Interviewer: A phenylalanine lies exposed on a strand of our target, a DUF1876 domain-containing protein from Actinomycetota, facing a helical minibinder.

The target sequence is: MTHTWNVTVQLFDADDLVREGRLTTAHAVLTTSAGTTLEAHGEARRNPDDPPVPEIGEELATARALRDLADRLLAATSDDIAAFEHHPVHLDA

The starting binder is: SEAEELAEKLIKHLRKVAEVYGEEAAIKMFEELRSAAREIAAASSSELEFVRRMKEKVEELSKAPGPPPSVKFILYYAGVLLEMAEEALEAEEQ

Co-folded model of the target and the binder:
Amino acid sequence: MTHTWNVTVQLFDADDLVREGRLTTAHAVLTTSAGTTLEAHGEARRNPDDPPVPEIGEELATARALRDLADRLLAATSDDIAAFEHHPVHLDA
Amino acid sequence: SEAEELAEKLIKHLRKVAEVYGEEAAIKMFEELRSAAREIAAASSSELEFVRRMKEKVEELSKAPGPPPSVKFILYYAGVLLEMAEEALEAEEQ
């Protein structure tokens, strides 16, 4: 049986509200075949003195969001494994 | 005023997020944030006062239980934009 999980990453670019600068924010959402969702974020700030290459900010924000998502998924897996490993084994001592 | 101009910049970015998600809850949260931003800006005597008061409002709204992911994100995004603004404004006071 095949299970399909979906990850979406949405990127939002904004100017700094006060000064010259840019913020790219990534919102990552994992949706499992069972309908469970897990979400994560990543950010990249670009100062006025930085090279004006938007792809760098988008790549960095996305990478950070996906890393955060992976970490959150591993944490959830560790909790599930820990719960399974604490399942009682009937030992009559 | 400068506070009101800052509020309209914030509103512009939050509107884009609400439009991307498009769901009723995200639109309602955007409308609440828009009203709060305009009210706080009108009552603020400086950009920094607006940013600090607006951050408090965003934190208050973030305490509501059980929001869908889109609502959680729009509040997170507002917080990030305001934090950057506060950092910039505090640096200018030096």
């Amino acid at each position: 049986m095949t299970h399909t999980w979906n990850v979406t990453v949405q990127l939002f670019d904004a100017d700094d509200l006060v000064r010259e600068g840019r913020l790219t924010t990534a919102h990552a959402v994992l949706t499992t075949s069972a309908g469970t969702t897990l979400e994560a974020h990543g950010e990249a700030r670009r100062n006025p003195d930085d090279p004006p290459v938007p792809e760098i900010g988008e790549e960095l924000a996305t990478a950070r969001a996906l890393r955060d998502l992976a970490d959150r998924l591993l944490a959830a897996t560790s909790d599930d494994i820990a719960a399974f490993e604490h399942h009682p084994v009937h030992l009559d001592a | 005023s400068e506070a009101e101009e800052l509020a309209e910049k914030l509103i512009k970015h939050l509107r884009k997020v609400a439009e991307v998600y498009g769901e009723e809850a995200a639109i309602k949260m955007f409308e609440e944030l828009r009203s709060a931003a305009r009210e706080i800006a009108a009552a603020s005597s400086s950009e920094l006062e607006f940013v600090r008061r607006m951050k408090e409002k965003v934190e208050e709204l973030s305490k509501a239980p059980g929001p869908p992911p889109s609502v959680k994100f729009i509040l997170y995004y507002a917080g990030v934009l305001l934090e950057m603004a506060e950092e910039a404004l505090e640096a200018e006071e030096q």

How do they meet?

Designer: Binder helices 1 and 4 cover that residue, the target's F12, along with neighbouring strands and a loop. Every structure and outcome here is computed, not measured.

Interviewer: The starting binder is our reference. The first design combines L6S, H13Q and L81P. Both leucines touch target L17, L81 also meets target L23, and H13 rests on target A14. Where does it land?

Designer: Below the reference, by prediction. Q13 gains a backbone hydrogen bond to target D15, but S6 only grazes target L17 and P81 loses target L23. Lost packing or a proline-strained helix could be responsible; no change is isolated.

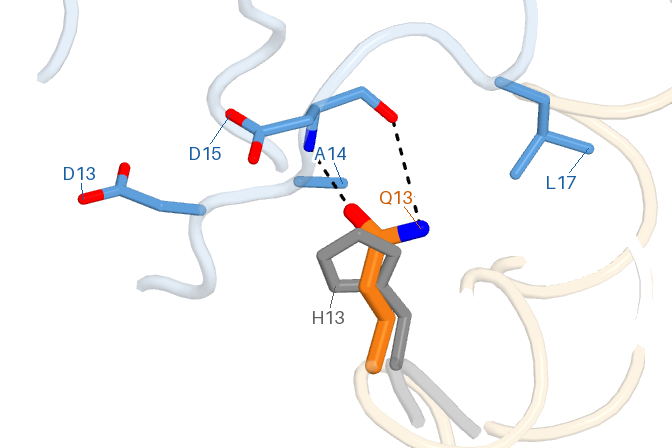
H13Q, with the old side chain gray, the new one orange, and target D13, A14, D15 and L17 blue. Dashes in these pictures mark polar contacts in a single prediction; the text follows the consensus of the predictions, so the two can differ.

Interviewer: Binder V17 leans on target F12. Is V17L deleterious?

Designer: No, it is predicted to be neutral. Leucine meets the same ring, so its extra size seems to add little.

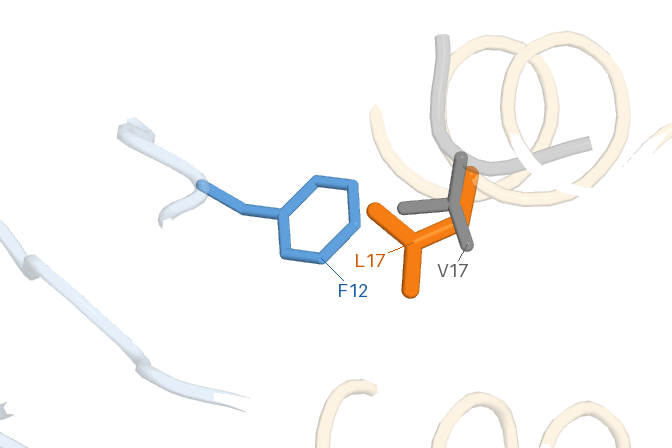
V17L beside target F12.

Interviewer: Binder F73, on helix 4, sits among target F12, T25, H27 and H41. Is F73L enhancing, neutral or detrimental?

Designer: Strongly detrimental to modelled affinity. Leucine keeps target F12 and H27 but loses T25 and H41, probably because it cannot span the patch as a flat ring does.

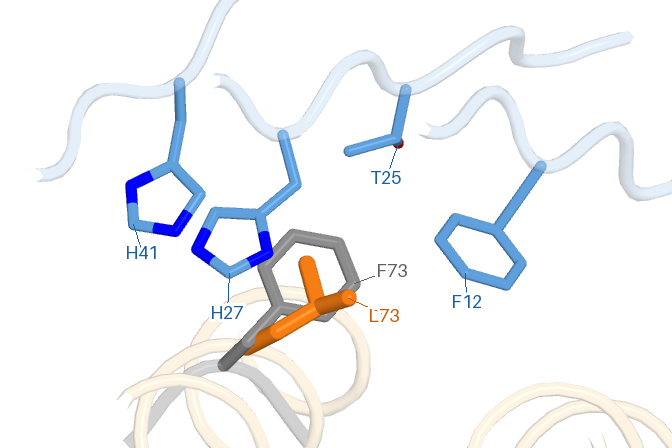
F73L among target F12, T25, H27 and H41.

Interviewer: I need a binder at least as good as the reference. Does P69A, replacing a proline against target E39, clear that bar?

Designer: Yes, it is expected to match it. Alanine only brushes target H27 and E39, suggesting the proline's contact matters little.

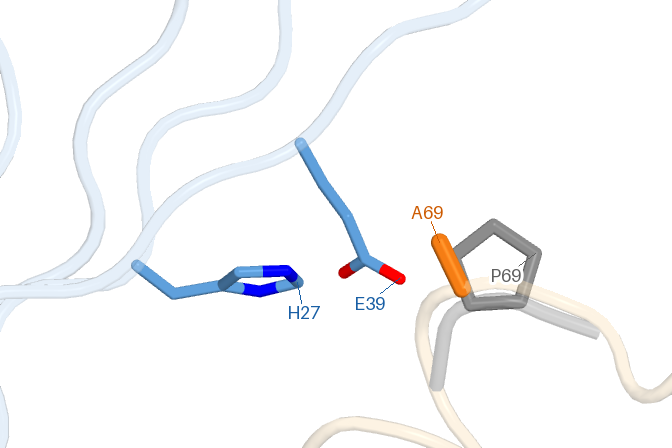
P69A near target H27 and E39.

Interviewer: Where does H13N stand, replacing the helix 1 histidine that rests on target A14?

Designer: Level with the reference in the predictions. Asparagine hardly reaches the target, so that packing looks dispensable.

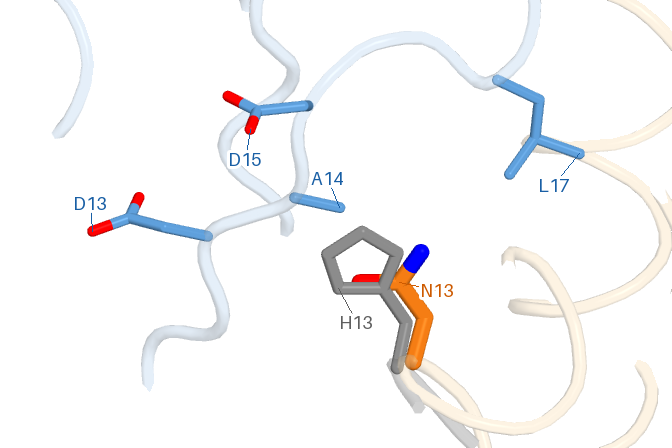
H13N with target D13, A14, D15 and L17.

Interviewer: Next come V20M, Y76K and E83W together. V20 touches target F12, Y76 lies against target H41 and hydrogen-bonds to its E43, and E83 skims target R45. Do they undermine the reference?

Designer: Yes, predicted binding suffers badly. No reliable bound arrangement emerges, so contacts cannot tell us which change is responsible.

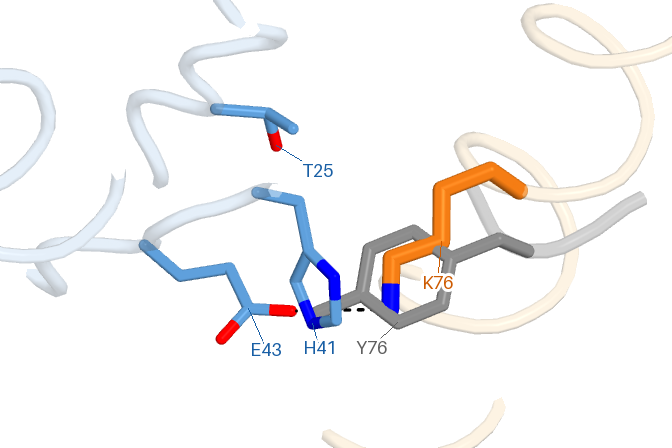
Y76K with target T25, H41 and E43.

Interviewer: Binder Y21 hydrogen-bonds to target Q10 and H27 and presses against Q10 and F12. Where does Y21R land?

Designer: Below the reference, as modelled. Arginine keeps the hydrogen bonds but loses the packing, which suggests the ring itself contributes.

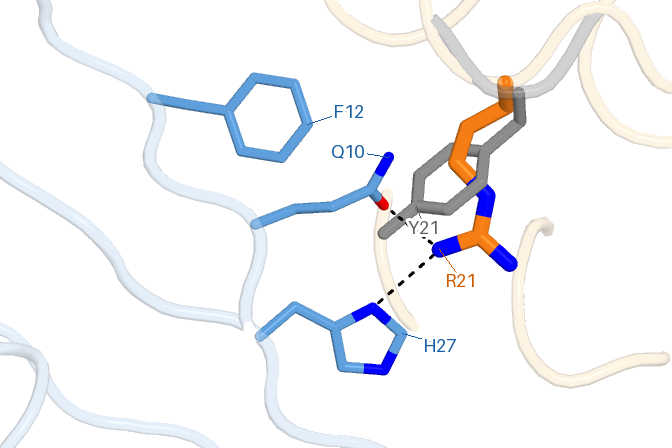
Y21R beside target Q10, F12 and H27.

Interviewer: Is F73R deleterious, replacing the ring that covers target F12, T25, H27 and H41?

Designer: Yes, severely, by prediction, and the binder's placement becomes uncertain. Burying a charge where a broad nonpolar ring fits is probably costly.

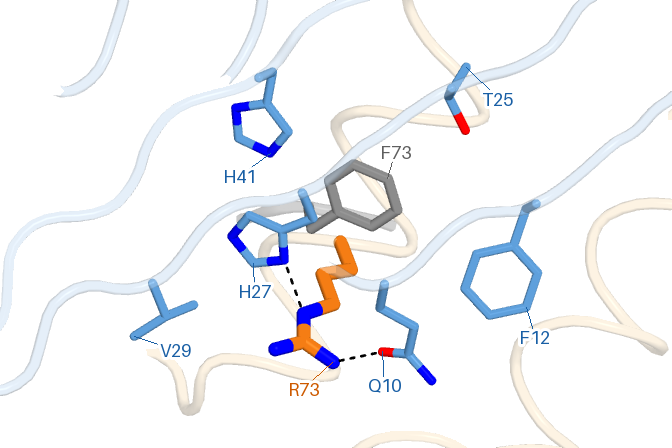
F73R amid target Q10, F12, T25, H27, V29 and H41.

Interviewer: Binder M84 contacts target D16, L23 and R45. How would you classify M84Y?

Designer: Neutral for computed affinity. Tyrosine keeps the same partners, so this spot apparently accommodates a ring without rewarding it.

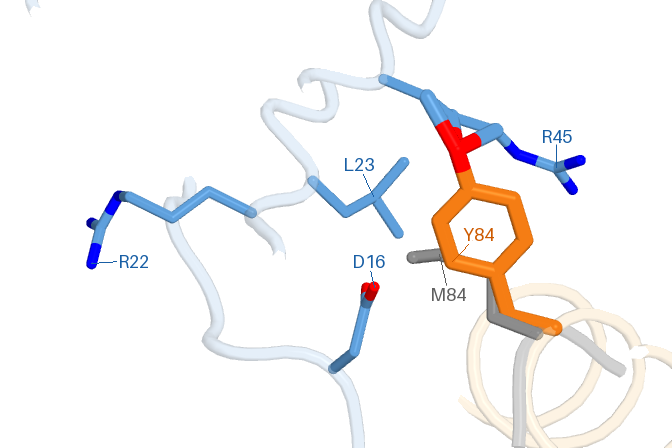
M84Y with target D16, R22, L23 and R45.

Interviewer: Binder E87 forms a salt bridge with target R45. Is E87Q at least as good as the reference?

Designer: Yes, it is predicted to match it. The bridge disappears and glutamine barely reaches that arginine; perhaps competing water makes the pairing worth little. The starting binder remains the reference.

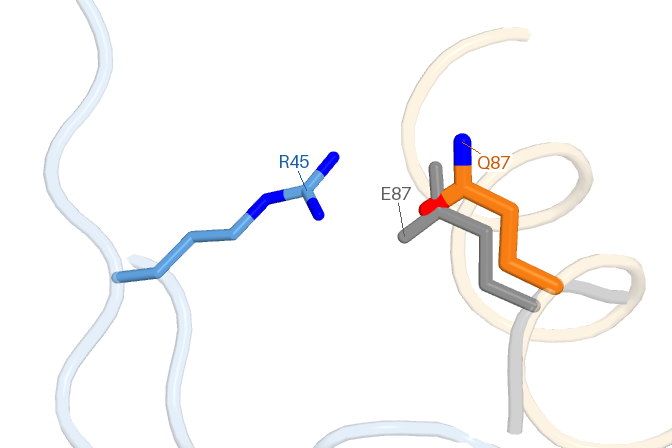
E87Q beside target R45.

Interviewer: Where does V17P stand, replacing the helix 1 valine against target F12?

Designer: Ahead in predicted binding, so it becomes the reference. Proline touches the same ring, and the contacts don't explain the gain. Since leucine makes no difference here, proline's compact shape or its effect on the helix may matter.

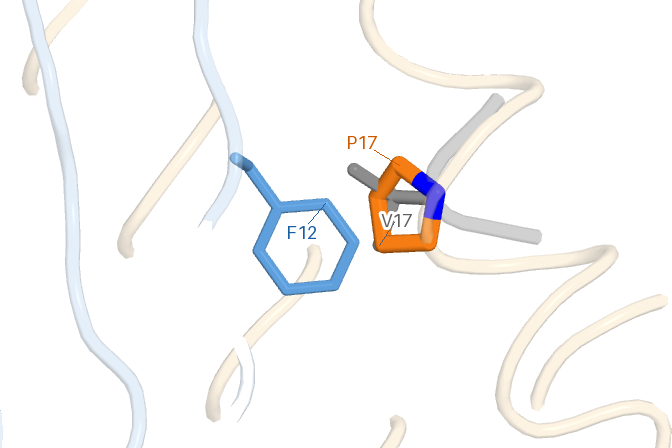
V17P against target F12.

Interviewer: In this reference, binder L81 rests against target L23. Does L81T undermine the design?

Designer: Yes, the modelled loss is large. Threonine touches target L17 instead of L23. Being shorter, polar and less suited to helices, it probably fills this hydrophobic spot poorly.

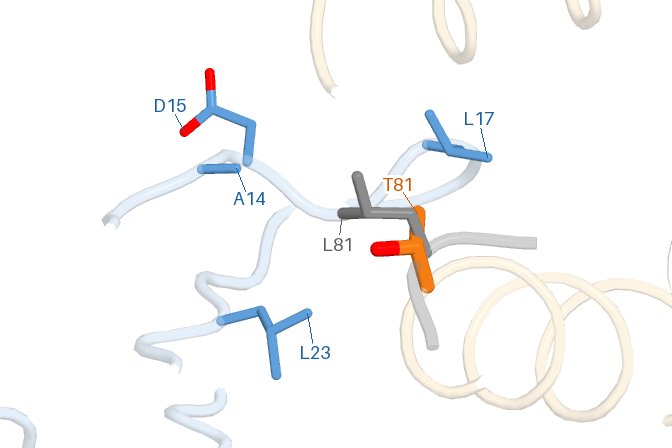
L81T with target A14, D15, L17 and L23.

Interviewer: Now take K72R, A88G and E92D, all on helix 4. K72 packs and pairs with target E39, A88 contacts target V18 and R19, and E92 grazes that valine. Where does this design land?

Designer: Above the reference, by prediction, and all three changes carry forward. R72 keeps the salt bridge, G88 scarcely meets the loop, and D92 has no stable partner. These contacts don't explain the improvement, and no single change can claim it.

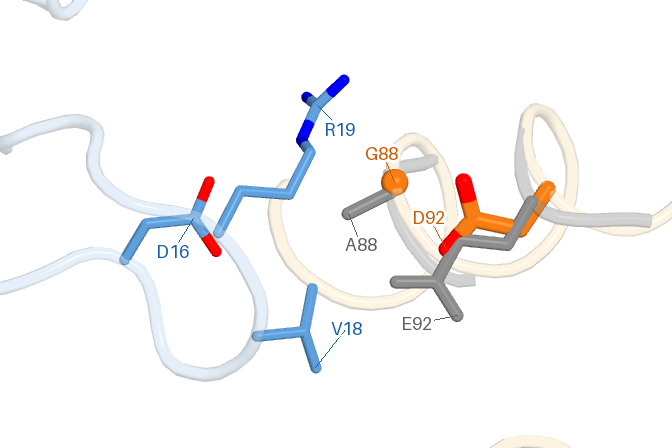
A88G and E92D near target D16, V18 and R19.

Interviewer: Binder Y77 lies over target F12 and T25. Is Y77R deleterious?

Designer: No, it is predicted to be advantageous, giving a new reference. Arginine still lies against target F12 and adds hydrogen bonds to T25 and the backbone of F12 and D13. Its long stem likely preserves packing while its tip satisfies the strand's backbone oxygens. Binder Y76 also gains a bond to target G42's backbone, though binder Y21 lets go of target Q10.

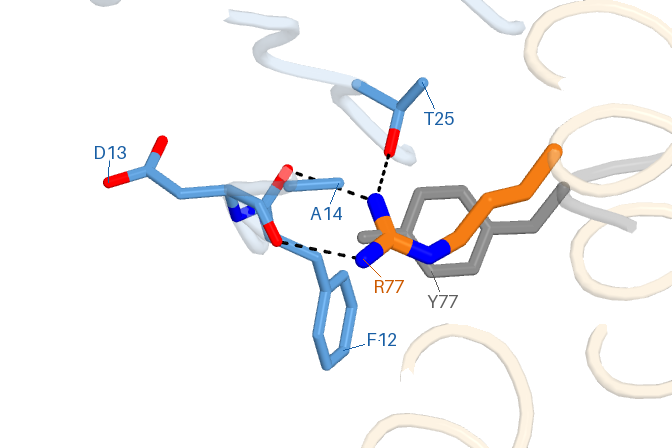
Y77R with target F12, D13, A14 and T25.

Interviewer: Classify H13Y, R72K and R77Y together. H13 touches target A14 and bonds to the backbone of D15, R72 pairs with target E39, and R77 makes the bonds just described.

Designer: Detrimental to expected affinity, so the reference stays. Y13 adds contacts with target D15 and L17, and K72 keeps the bridge, but Y77 lacks arginine's hydrogen bonds. That reversal is a plausible cause, given the result for Y77R alone.

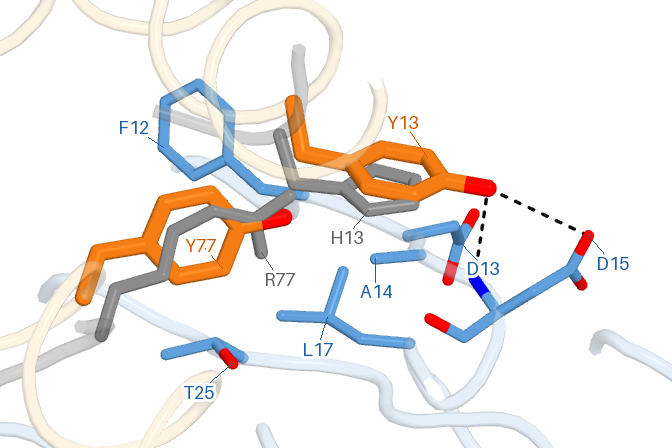
H13Y and R77Y with target F12, D13, A14, D15, L17 and T25.

Interviewer: Binder F73 now touches target F12, T25, A26, H27 and H41. Does F73L clear the bar set by this reference?

Designer: No, it is predicted to fall far short. Leucine retains target F12, H27 and H41 but loses T25 and A26, and binder Y76 loses target G42. Again, the ring's breadth seems important.

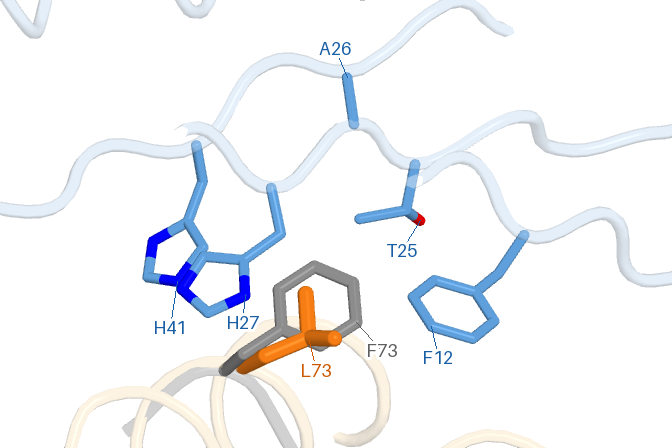
F73L among target F12, T25, A26, H27 and H41.

Interviewer: Which design is best overall?

Designer: The one carrying V17P, K72R, Y77R, A88G and E92D. It is predicted to bind far better than the start, with a confidently modelled interface.

Its sequence is: SEAEELAEKLIKHLRKPAEVYGEEAAIKMFEELRSAAREIAAASSSELEFVRRMKEKVEELSKAPGPPPSVRFILYRAGVLLEMAEEGLEADEQ

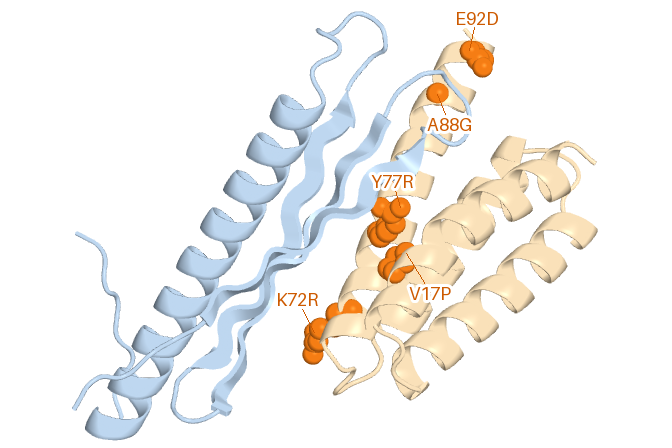
The final complex, with the target pale blue, the binder pale orange, and side chains that differ from the start as orange spheres.

Interviewer: What does this target want from a binder?

Designer: On helix 4, the predictions favor phenylalanine at 73 spanning the strands, leucine at 81 against target L23, and arginine at 77 bonding to the target's backbone. On helix 1, they favor proline at 17 and tyrosine at 21, both against target F12. Binder R72, G88 and D92 are supported only as a group, while positions 13, 69, 84 and 87 tolerate the single changes tried.

They argue against leucine or arginine at binder position 73, threonine at 81 and arginine at 21, and against the combinations containing L81P or Y76K. Polar groups appear most useful where they add hydrogen bonds while preserving the packing around target F12.